Student: What surface does this minibinder cover? The target is a DUF4160 domain-containing protein from Bifidobacterium, possibly just one domain of it.

Target sequence: MPEIWFEDVAGYEFYVTSNDGGHGVHFHIKRNNSYRLARFVLTADGDVVVDSTTLDAKTTRKIQLYIRRNWNGFVQAWRSFFGNCHFDK

Starting binder, 94 residues: QPPLLVLRAGGGGLGSPRARRRFNRRFSRLLRRVIRDPAALTPEDLRSFSRDEVVAMFFHLNNMIVKTGISPALARRVQNRFFAVLSERMRELQ

The two are predicted to dock like this:
């Protein structure tokens, strides 16, 4: 079985804060101590929308595709942390 | 406010490249077992994985399942069971 690595988006971190729990499923991007680099919103139909980004288009697209490819996992992580979820889109 | 949940896409929370390769091998072995018997997976099976590794499984599971080439119906059963157990394990770790 081939190895799977996160190298396409290496160095970026997805995060949520306590203030996020009342909103539709989304994730913020950080790198080291640089927060709020981008915001991605997950849609009920299995897609991902770029809400905001400070990153270049290529990097933003890579992260967007990574989240979309793993949509179920991101949603389940959100539900696991907040106990519920809904989609704003 | 400080982050409440930090999910490291590049495996940064898993440490060195060696640690990431070890995680991938152990996760792959576990996945092959679950494919043979999805109902047997329990939170105890995740005990040897760190919190960061359990979090990484949420992000990585679908990519791993796709590479196995199993049928869509079996893939769904494996994914559903894995996410149920991952969620239970995360509650234990809180």
């Amino acid at each position: 079985m081939p190895e799977i690595w996160f190298e396409d988006v290496a160095g970026y971190e997805f995060y949520v804060t306590s203030n996020d729990g009342g909103h539709g499923v989304h994730f913020h991007i950080k790198r080291n101590n640089s927060y709020r680099l981008a915001r991605f919103v997950l849609t009920a139909d299995g897609d991902v929308v770029v809400d905001s980004t400070t990153l270049d288009a290529k990097t933003t697209r890579k992260i967007q595709l990574y989240i979309r490819r793993n949509w179920n996992g991101f949603v389940q992580a959100w539900r696991s942390f907040f106990g519920n979820c809904h989609f704003d889109k | 406010q400080p982050p409440l949940l930090v999910l490291r896409a590049g495996g940064g929370g898993l440490g060195s490249p060696r640690a990431r390769r070890r995680f991938n091998r152990r996760f792959s072995r576990l996945l092959r077992r679950v494919i043979r018997d999805p109902a047997a997976l329990t939170p105890e099976d995740l005990r040897s994985f760190s919190r960061d590794e359990v979090v990484a499984m949420f992000f990585h599971l679908n990519n791993m399942i796709v590479k196995t080439g199993i049928s869509p119906a079996l893939a769904r059963r494996v994914q559903n069971r894995f996410f149920a157990v991952l969620s239970e394990r995360m509650r234990e770790l809180q």

Tutor: It lies across a helical face, the neighboring strands and the target's N-terminal stretch, a surface mixing aromatic and polar side chains. All the structures and binding changes here are computed predictions, and none is confirmed by measurement. Each step mutates the best binder so far, which we call the reference.

Student: Does binding survive phenylalanine 83 to valine intact?

Tutor: No, it is predicted to weaken greatly. Phe83, in the binder's fourth helix, rests against the target's Asn72, Gly73 and Gln76. Glycine has no side chain, so it leaves room for a flat ring to lie close to the helix. Valine is short and branched, and probably cannot cover that patch. The variant cannot be placed reliably on the target, so its contacts are unknown.

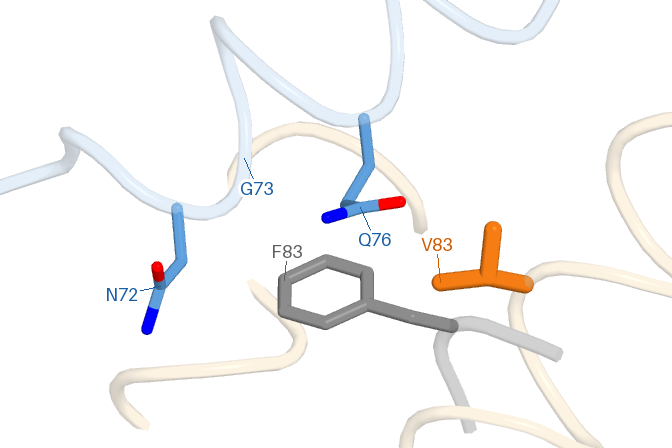
Binder Phe83 to valine, with the old side chain in gray, the new one in orange, and target Asn72, Gly73 and Gln76 in blue. Only one of the repeated predictions is pictured each time, with dashes for its possible hydrogen bonds; the text goes by what most predictions agree on, which may be fewer bonds.

Student: What's the effect of phenylalanine 83 to methionine?

Tutor: Negative, in the prediction, though less so than valine. Methionine reaches the target's Gln76 but gives up Asn72 and Gly73. Binder Lys67 picks up target Pro2, but hydrogen bonds are lost from binder Gln79 to target Asn72 and from binder His60 to the backbone of target Ile4. A flexible hydrophobic chain seems only a partial substitute for the ring, so Phe83 stays.

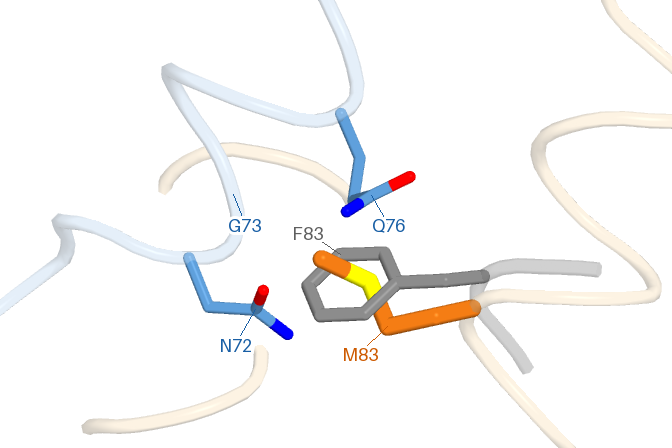
Binder Phe83 to methionine, beside target Asn72, Gly73 and Gln76.

Student: Does proline 2 to alanine reduce the binder's hold on the target?

Tutor: No, the predicted hold is about the same. This position is in the binder's N-terminal loop, and either residue only grazes target Thr17, so there is little to gain or lose. The reference keeps its proline.

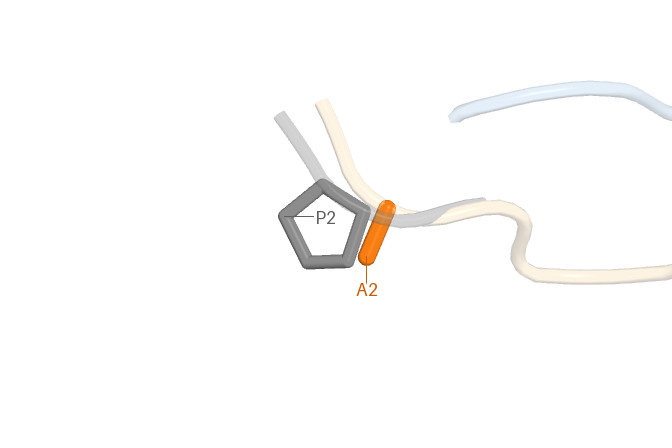
Binder Pro2 to alanine, with no target residue near enough to be drawn.

Student: Is arginine 20 to histidine a gain-of-affinity mutation?

Tutor: No, computed affinity is essentially unchanged. Arg20, in the binder's first helix, lies against target Trp5, while histidine meets target Phe6 instead. Binder His60 loses its hydrogen bond to target Ile4, and binder Met64 loses touch with that residue too. Trading one aromatic neighbor for another may roughly balance out, and the mutation is not kept.

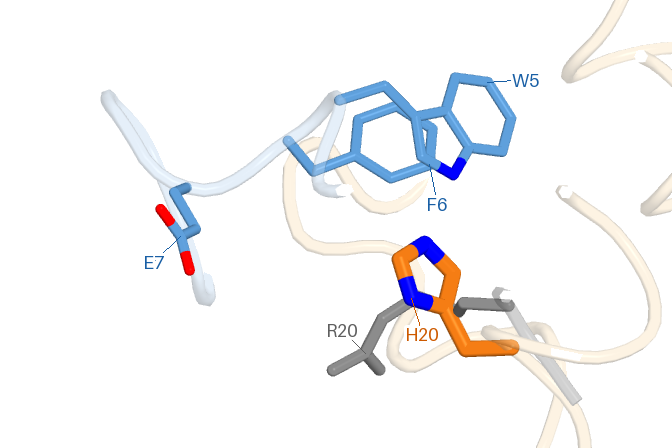
Binder Arg20 to histidine, near target Trp5, Phe6 and Glu7.

Student: How does asparagine 24 to tryptophan compare with the reference?

Tutor: It probably underperforms, by the prediction. Asn24, also in the binder's first helix, touches target Ile4, whereas tryptophan meets target Pro2. Binder Arg20 loses target Trp5, and binder His60 exchanges its contact and hydrogen bond with target Ile4 for the same with Tyr66. The bulky ring may disturb how the target's N-terminal stretch settles against the binder.

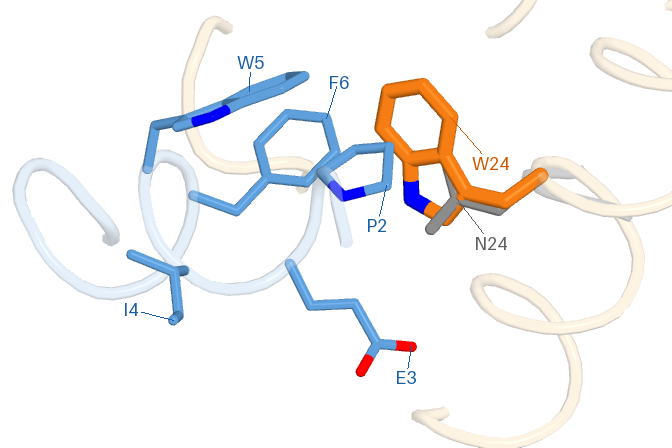
Binder Asn24 to tryptophan, alongside target Pro2, Glu3, Ile4, Trp5 and Phe6.

Student: Does binding survive asparagine 63 to aspartate?

Tutor: Yes, and it is predicted to improve. Asn63, in the binder's third helix, only brushes the target's Ile4, Arg69 and Asn70. Aspartate is nearly the same shape but negatively charged, and it forms a salt bridge with Arg69 and hydrogen bonds with Asn70, including through the backbone. That charge pairing is the likely source of the gain.

Nearby, binder Phe59 gains target Phe27, and binder His60 moves its hydrogen bond from target Ile4 to Tyr66, which binder Ala9 no longer touches. The Asp63 design becomes the reference.

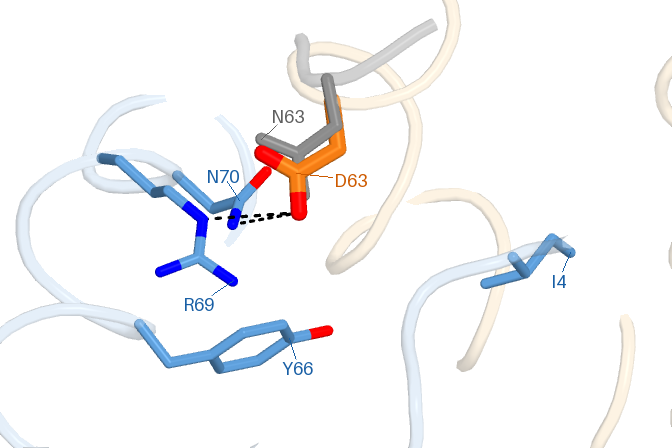
Binder Asn63 to aspartate, among target Ile4, Tyr66, Arg69 and Asn70.

Student: What's the effect of glutamine 79 to glutamate?

Tutor: Negative, as modelled. In the binder's fourth helix, both residues hydrogen-bond to target Asn72, and the only contact lost is between binder Met64 and target Ile4. The contacts don't really explain the drop. A charge may be costlier to shield from water here, with no salt bridge to compensate.

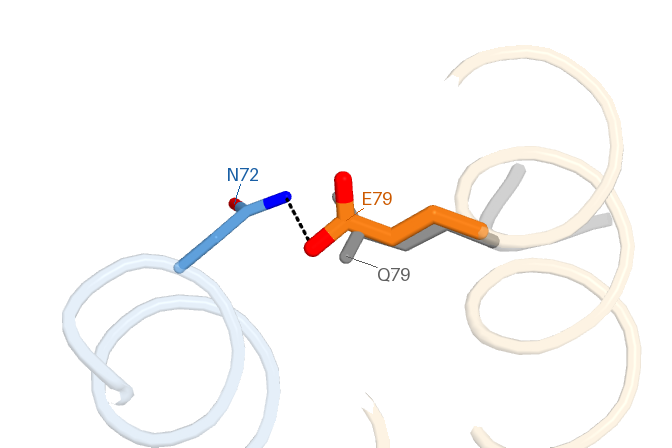
Binder Gln79 to glutamate, next to target Asn72.

Student: Does asparagine 62 to isoleucine loosen the binder's hold?

Tutor: Yes, the predicted hold is reduced. From the binder's third helix, Asn62 hydrogen-bonds to the backbone of target Arg69. Isoleucine has no polar group for that job and makes only glancing contact with the target's Arg69, Asn70, Asn72 and Gly73. Binder His60 also lies less closely against target Tyr66. A hydrophobic side chain seems poorly matched to this polar spot.

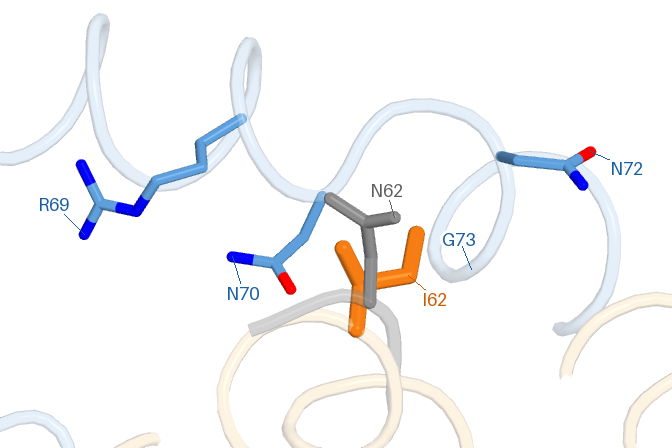
Binder Asn62 to isoleucine, facing target Arg69, Asn70, Asn72 and Gly73.

Student: Does arginine 20 to asparagine gain affinity?

Tutor: No, it reduces the computed affinity. In the current reference, binder Arg20 has no stable partner on the target, and asparagine merely skims target Trp5, so the contacts offer no explanation. Asparagine tends to be unfavorable in helices, which could matter, but histidine was tolerated in the earlier reference, so arginine itself does not look essential.

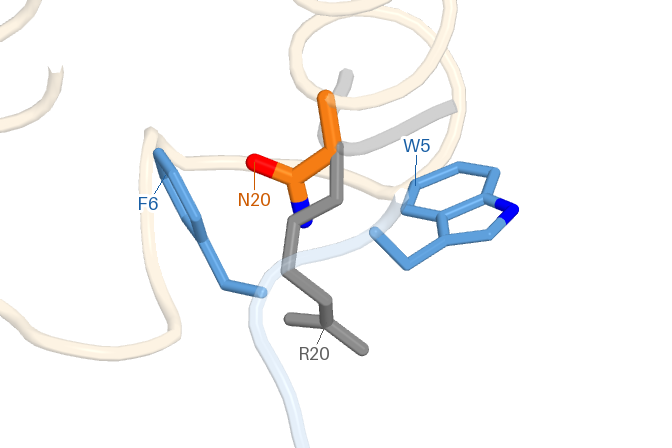
Binder Arg20 to asparagine, near target Trp5 and Phe6.

Student: Evaluate asparagine 62 to serine against the reference.

Tutor: It is expected to underperform. Serine touches target Asn70, but the hydrogen bond to the backbone of target Arg69 disappears, as does the one from binder Gln79 to target Asn72. Serine's hydroxyl can donate a hydrogen bond, but it probably falls short of where the asparagine amide reaches.

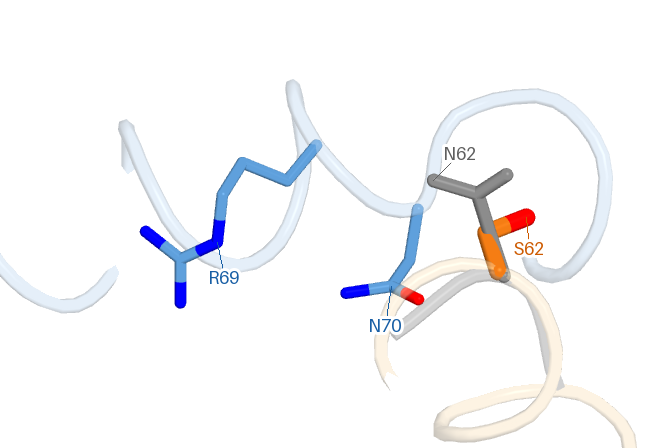
Binder Asn62 to serine, beside target Arg69 and Asn70.

Student: Is binding intact after phenylalanine 58 to isoleucine?

Tutor: No, the prediction is a large weakening. Phe58, in the binder's third helix, covers the target's Gln76, Ala77 and Ser80. Isoleucine keeps Gln76 and Ser80 but loses Ala77, and the binder shifts position. Binder Leu5, Leu7 and Ala9 find target Ala77, Phe74 and Tyr66 respectively, while binder Phe59 loses target Phe27 and binder His60 lets go of Tyr66. The broad ring apparently helps seat the whole helix in a way that a smaller, branched side chain cannot.

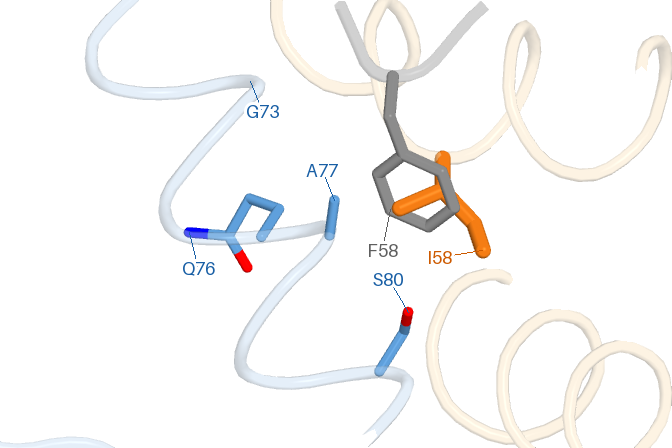
Binder Phe58 to isoleucine, against target Gly73, Gln76, Ala77 and Ser80.

Student: A verdict on the effect of asparagine 62 to aspartate?

Tutor: Negative, computationally. Aspartate sits only loosely by the target's Arg69, Asn70, Asn72 and Gly73. The bond to the Arg69 backbone is gone, along with that from binder Gln79 to target Asn72. Asparagine can donate a hydrogen bond to a backbone carbonyl, and charged aspartate cannot. Isoleucine, serine and aspartate all lose this bond, which suggests that the position needs a donor of the right length.

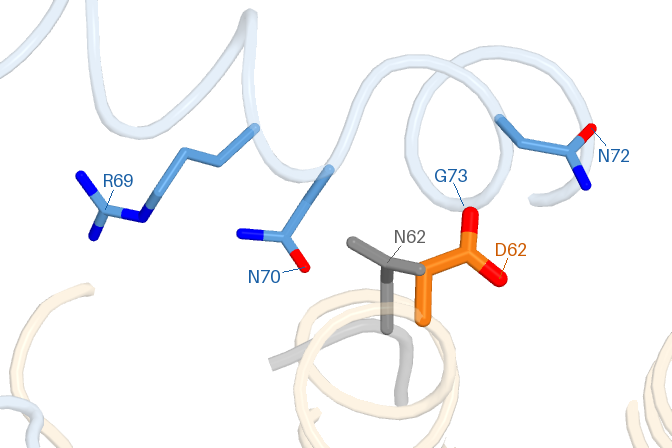
Binder Asn62 to aspartate, facing target Arg69, Asn70, Asn72 and Gly73.

Student: Does aspartate 63 to histidine reduce the hold on the target?

Tutor: Yes, the modelled hold drops sharply. Histidine contacts target Trp5, giving up the salt bridge to target Arg69 and the hydrogen bonds with Asn70. New contacts from binder Asn24 to target Phe6 and from binder Phe27 to target Ile4 do not compensate. With asparagine also ranking below aspartate, a compact negative side chain looks like the best match.

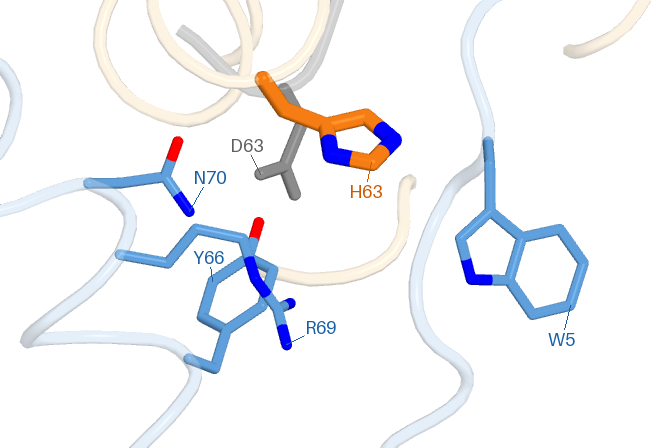
Binder Asp63 to histidine, among target Trp5, Tyr66, Arg69 and Asn70.

Student: Is phenylalanine 59 to asparagine a gain in affinity?

Tutor: No, predicted affinity falls a long way. Phe59 extends from the binder's third helix into a hydrophobic cluster of the target's Phe14, Phe27, Phe74 and Ala77. A small polar amide would probably leave that space underfilled, with little to hydrogen-bond to. This is an inference from the reference, since no dependable binding arrangement emerges for the variant.

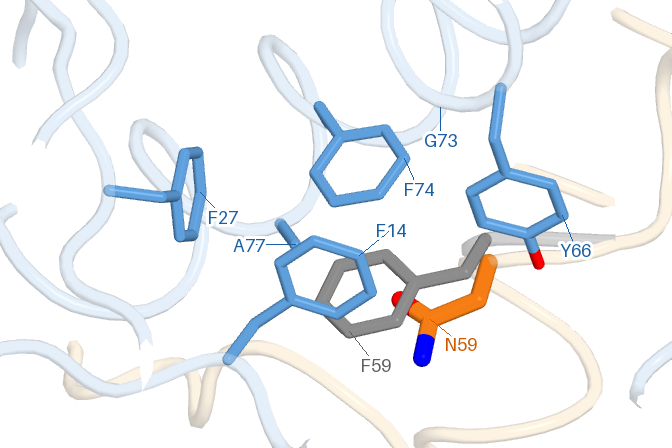
Binder Phe59 to asparagine, with the variant overlaid on the earlier design's pose, among target Phe14, Phe27, Tyr66, Gly73, Phe74 and Ala77.

Student: How does leucine 5 to phenylalanine measure up to the reference?

Tutor: It probably underperforms, according to the prediction. Leu5, in the binder's N-terminal loop, touches target Val16 and pairs with it backbone to backbone. Phenylalanine reaches the target's Val16, Phe27 and Phe81, and binder Leu4 gains target Phe82, but that backbone hydrogen bond is lost. Fitting the ring may pull the chain away from the strand, at a cost the added hydrophobic contact does not repay.

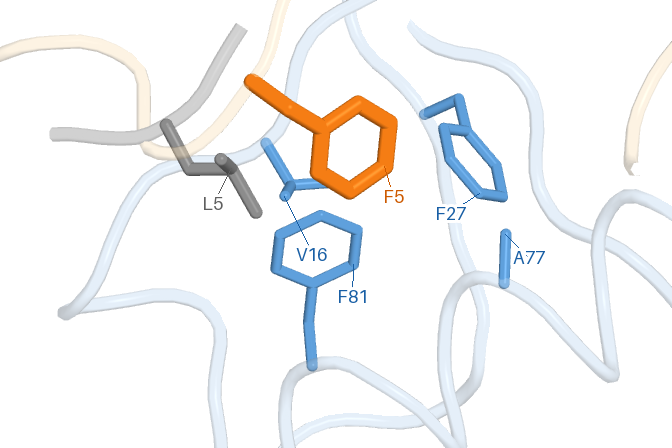
Binder Leu5 to phenylalanine, near target Val16, Phe27, Ala77 and Phe81.

Student: Does binding come through leucine 5 to asparagine intact?

Tutor: Yes, and the predicted binding improves. The binder shifts, and Asn5 leaves target Val16 to lie against Ser18 and form a backbone hydrogen bond there. Binder Leu7 takes over Val16, binder Asn24 gains target Phe6, and binder Val55 gains target Phe81. In exchange, binder Phe58 loses target Ser80 and binder Met64 loses target Ile4.

Unlike phenylalanine, a small polar residue may let the chain slide along the target strand into a better pairing. The gain could therefore owe more to the rearrangement than to the amide itself. This becomes the reference.

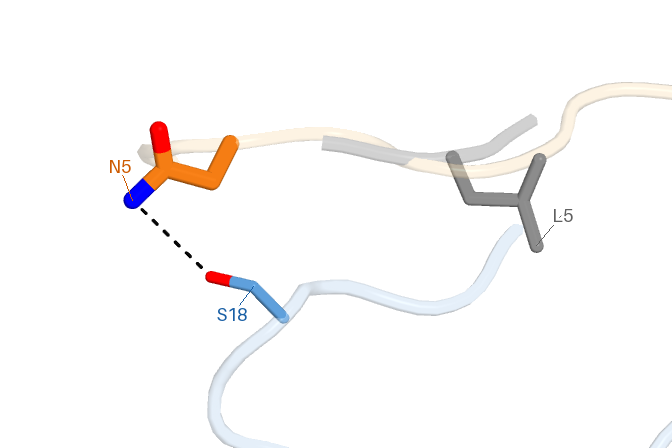
Binder Leu5 to asparagine, with the old binder overlaid on the new pose, beside target Ser18.

Student: Which design is best overall?

Tutor: The one carrying both asparagine 63 to aspartate and leucine 5 to asparagine. It is predicted to bind far better than the start, and its interface is modelled with confidence.

Final binder: QPPLNVLRAGGGGLGSPRARRRFNRRFSRLLRRVIRDPAALTPEDLRSFSRDEVVAMFFHLNDMIVKTGISPALARRVQNRFFAVLSERMRELQ

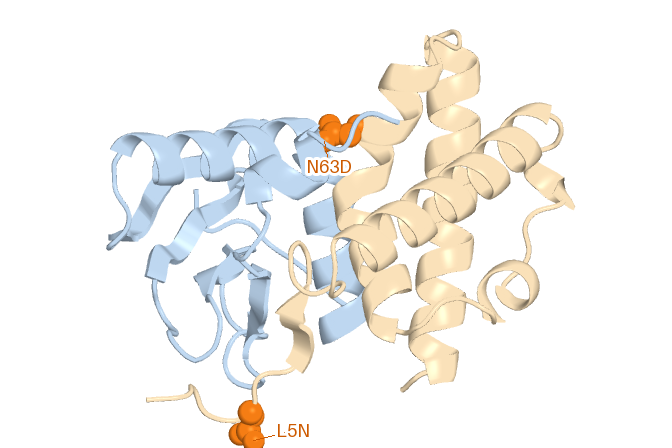
The whole final complex, with the target in pale blue, the binder in pale orange, and the side chains that differ from the start as orange spheres.

Student: So what does this target want from a binder?

Tutor: The predictions favor aromatic rings at three binder positions: Phe59 in the target's phenylalanine cluster, Phe58 over target Gln76 and Ala77, and Phe83 over target Asn72, Gly73 and Gln76. Beside them, they favor specific polar partners: negative Asp63 for target Arg69 and Asn70, the Asn62 amide for the Arg69 backbone, and neutral Gln79 for target Asn72.

They also favor backbone pairing along the target's strand edge, where binder Asn5, Leu7, Gly10 and Gly12 meet target Ser18, Val16, Phe14 and Tyr12 respectively. On the binder, they argue against replacing those three rings with smaller or more flexible side chains, putting acids at 62 or 79, histidine at 63 or asparagine at 20, and adding bulky rings at 5 or 24.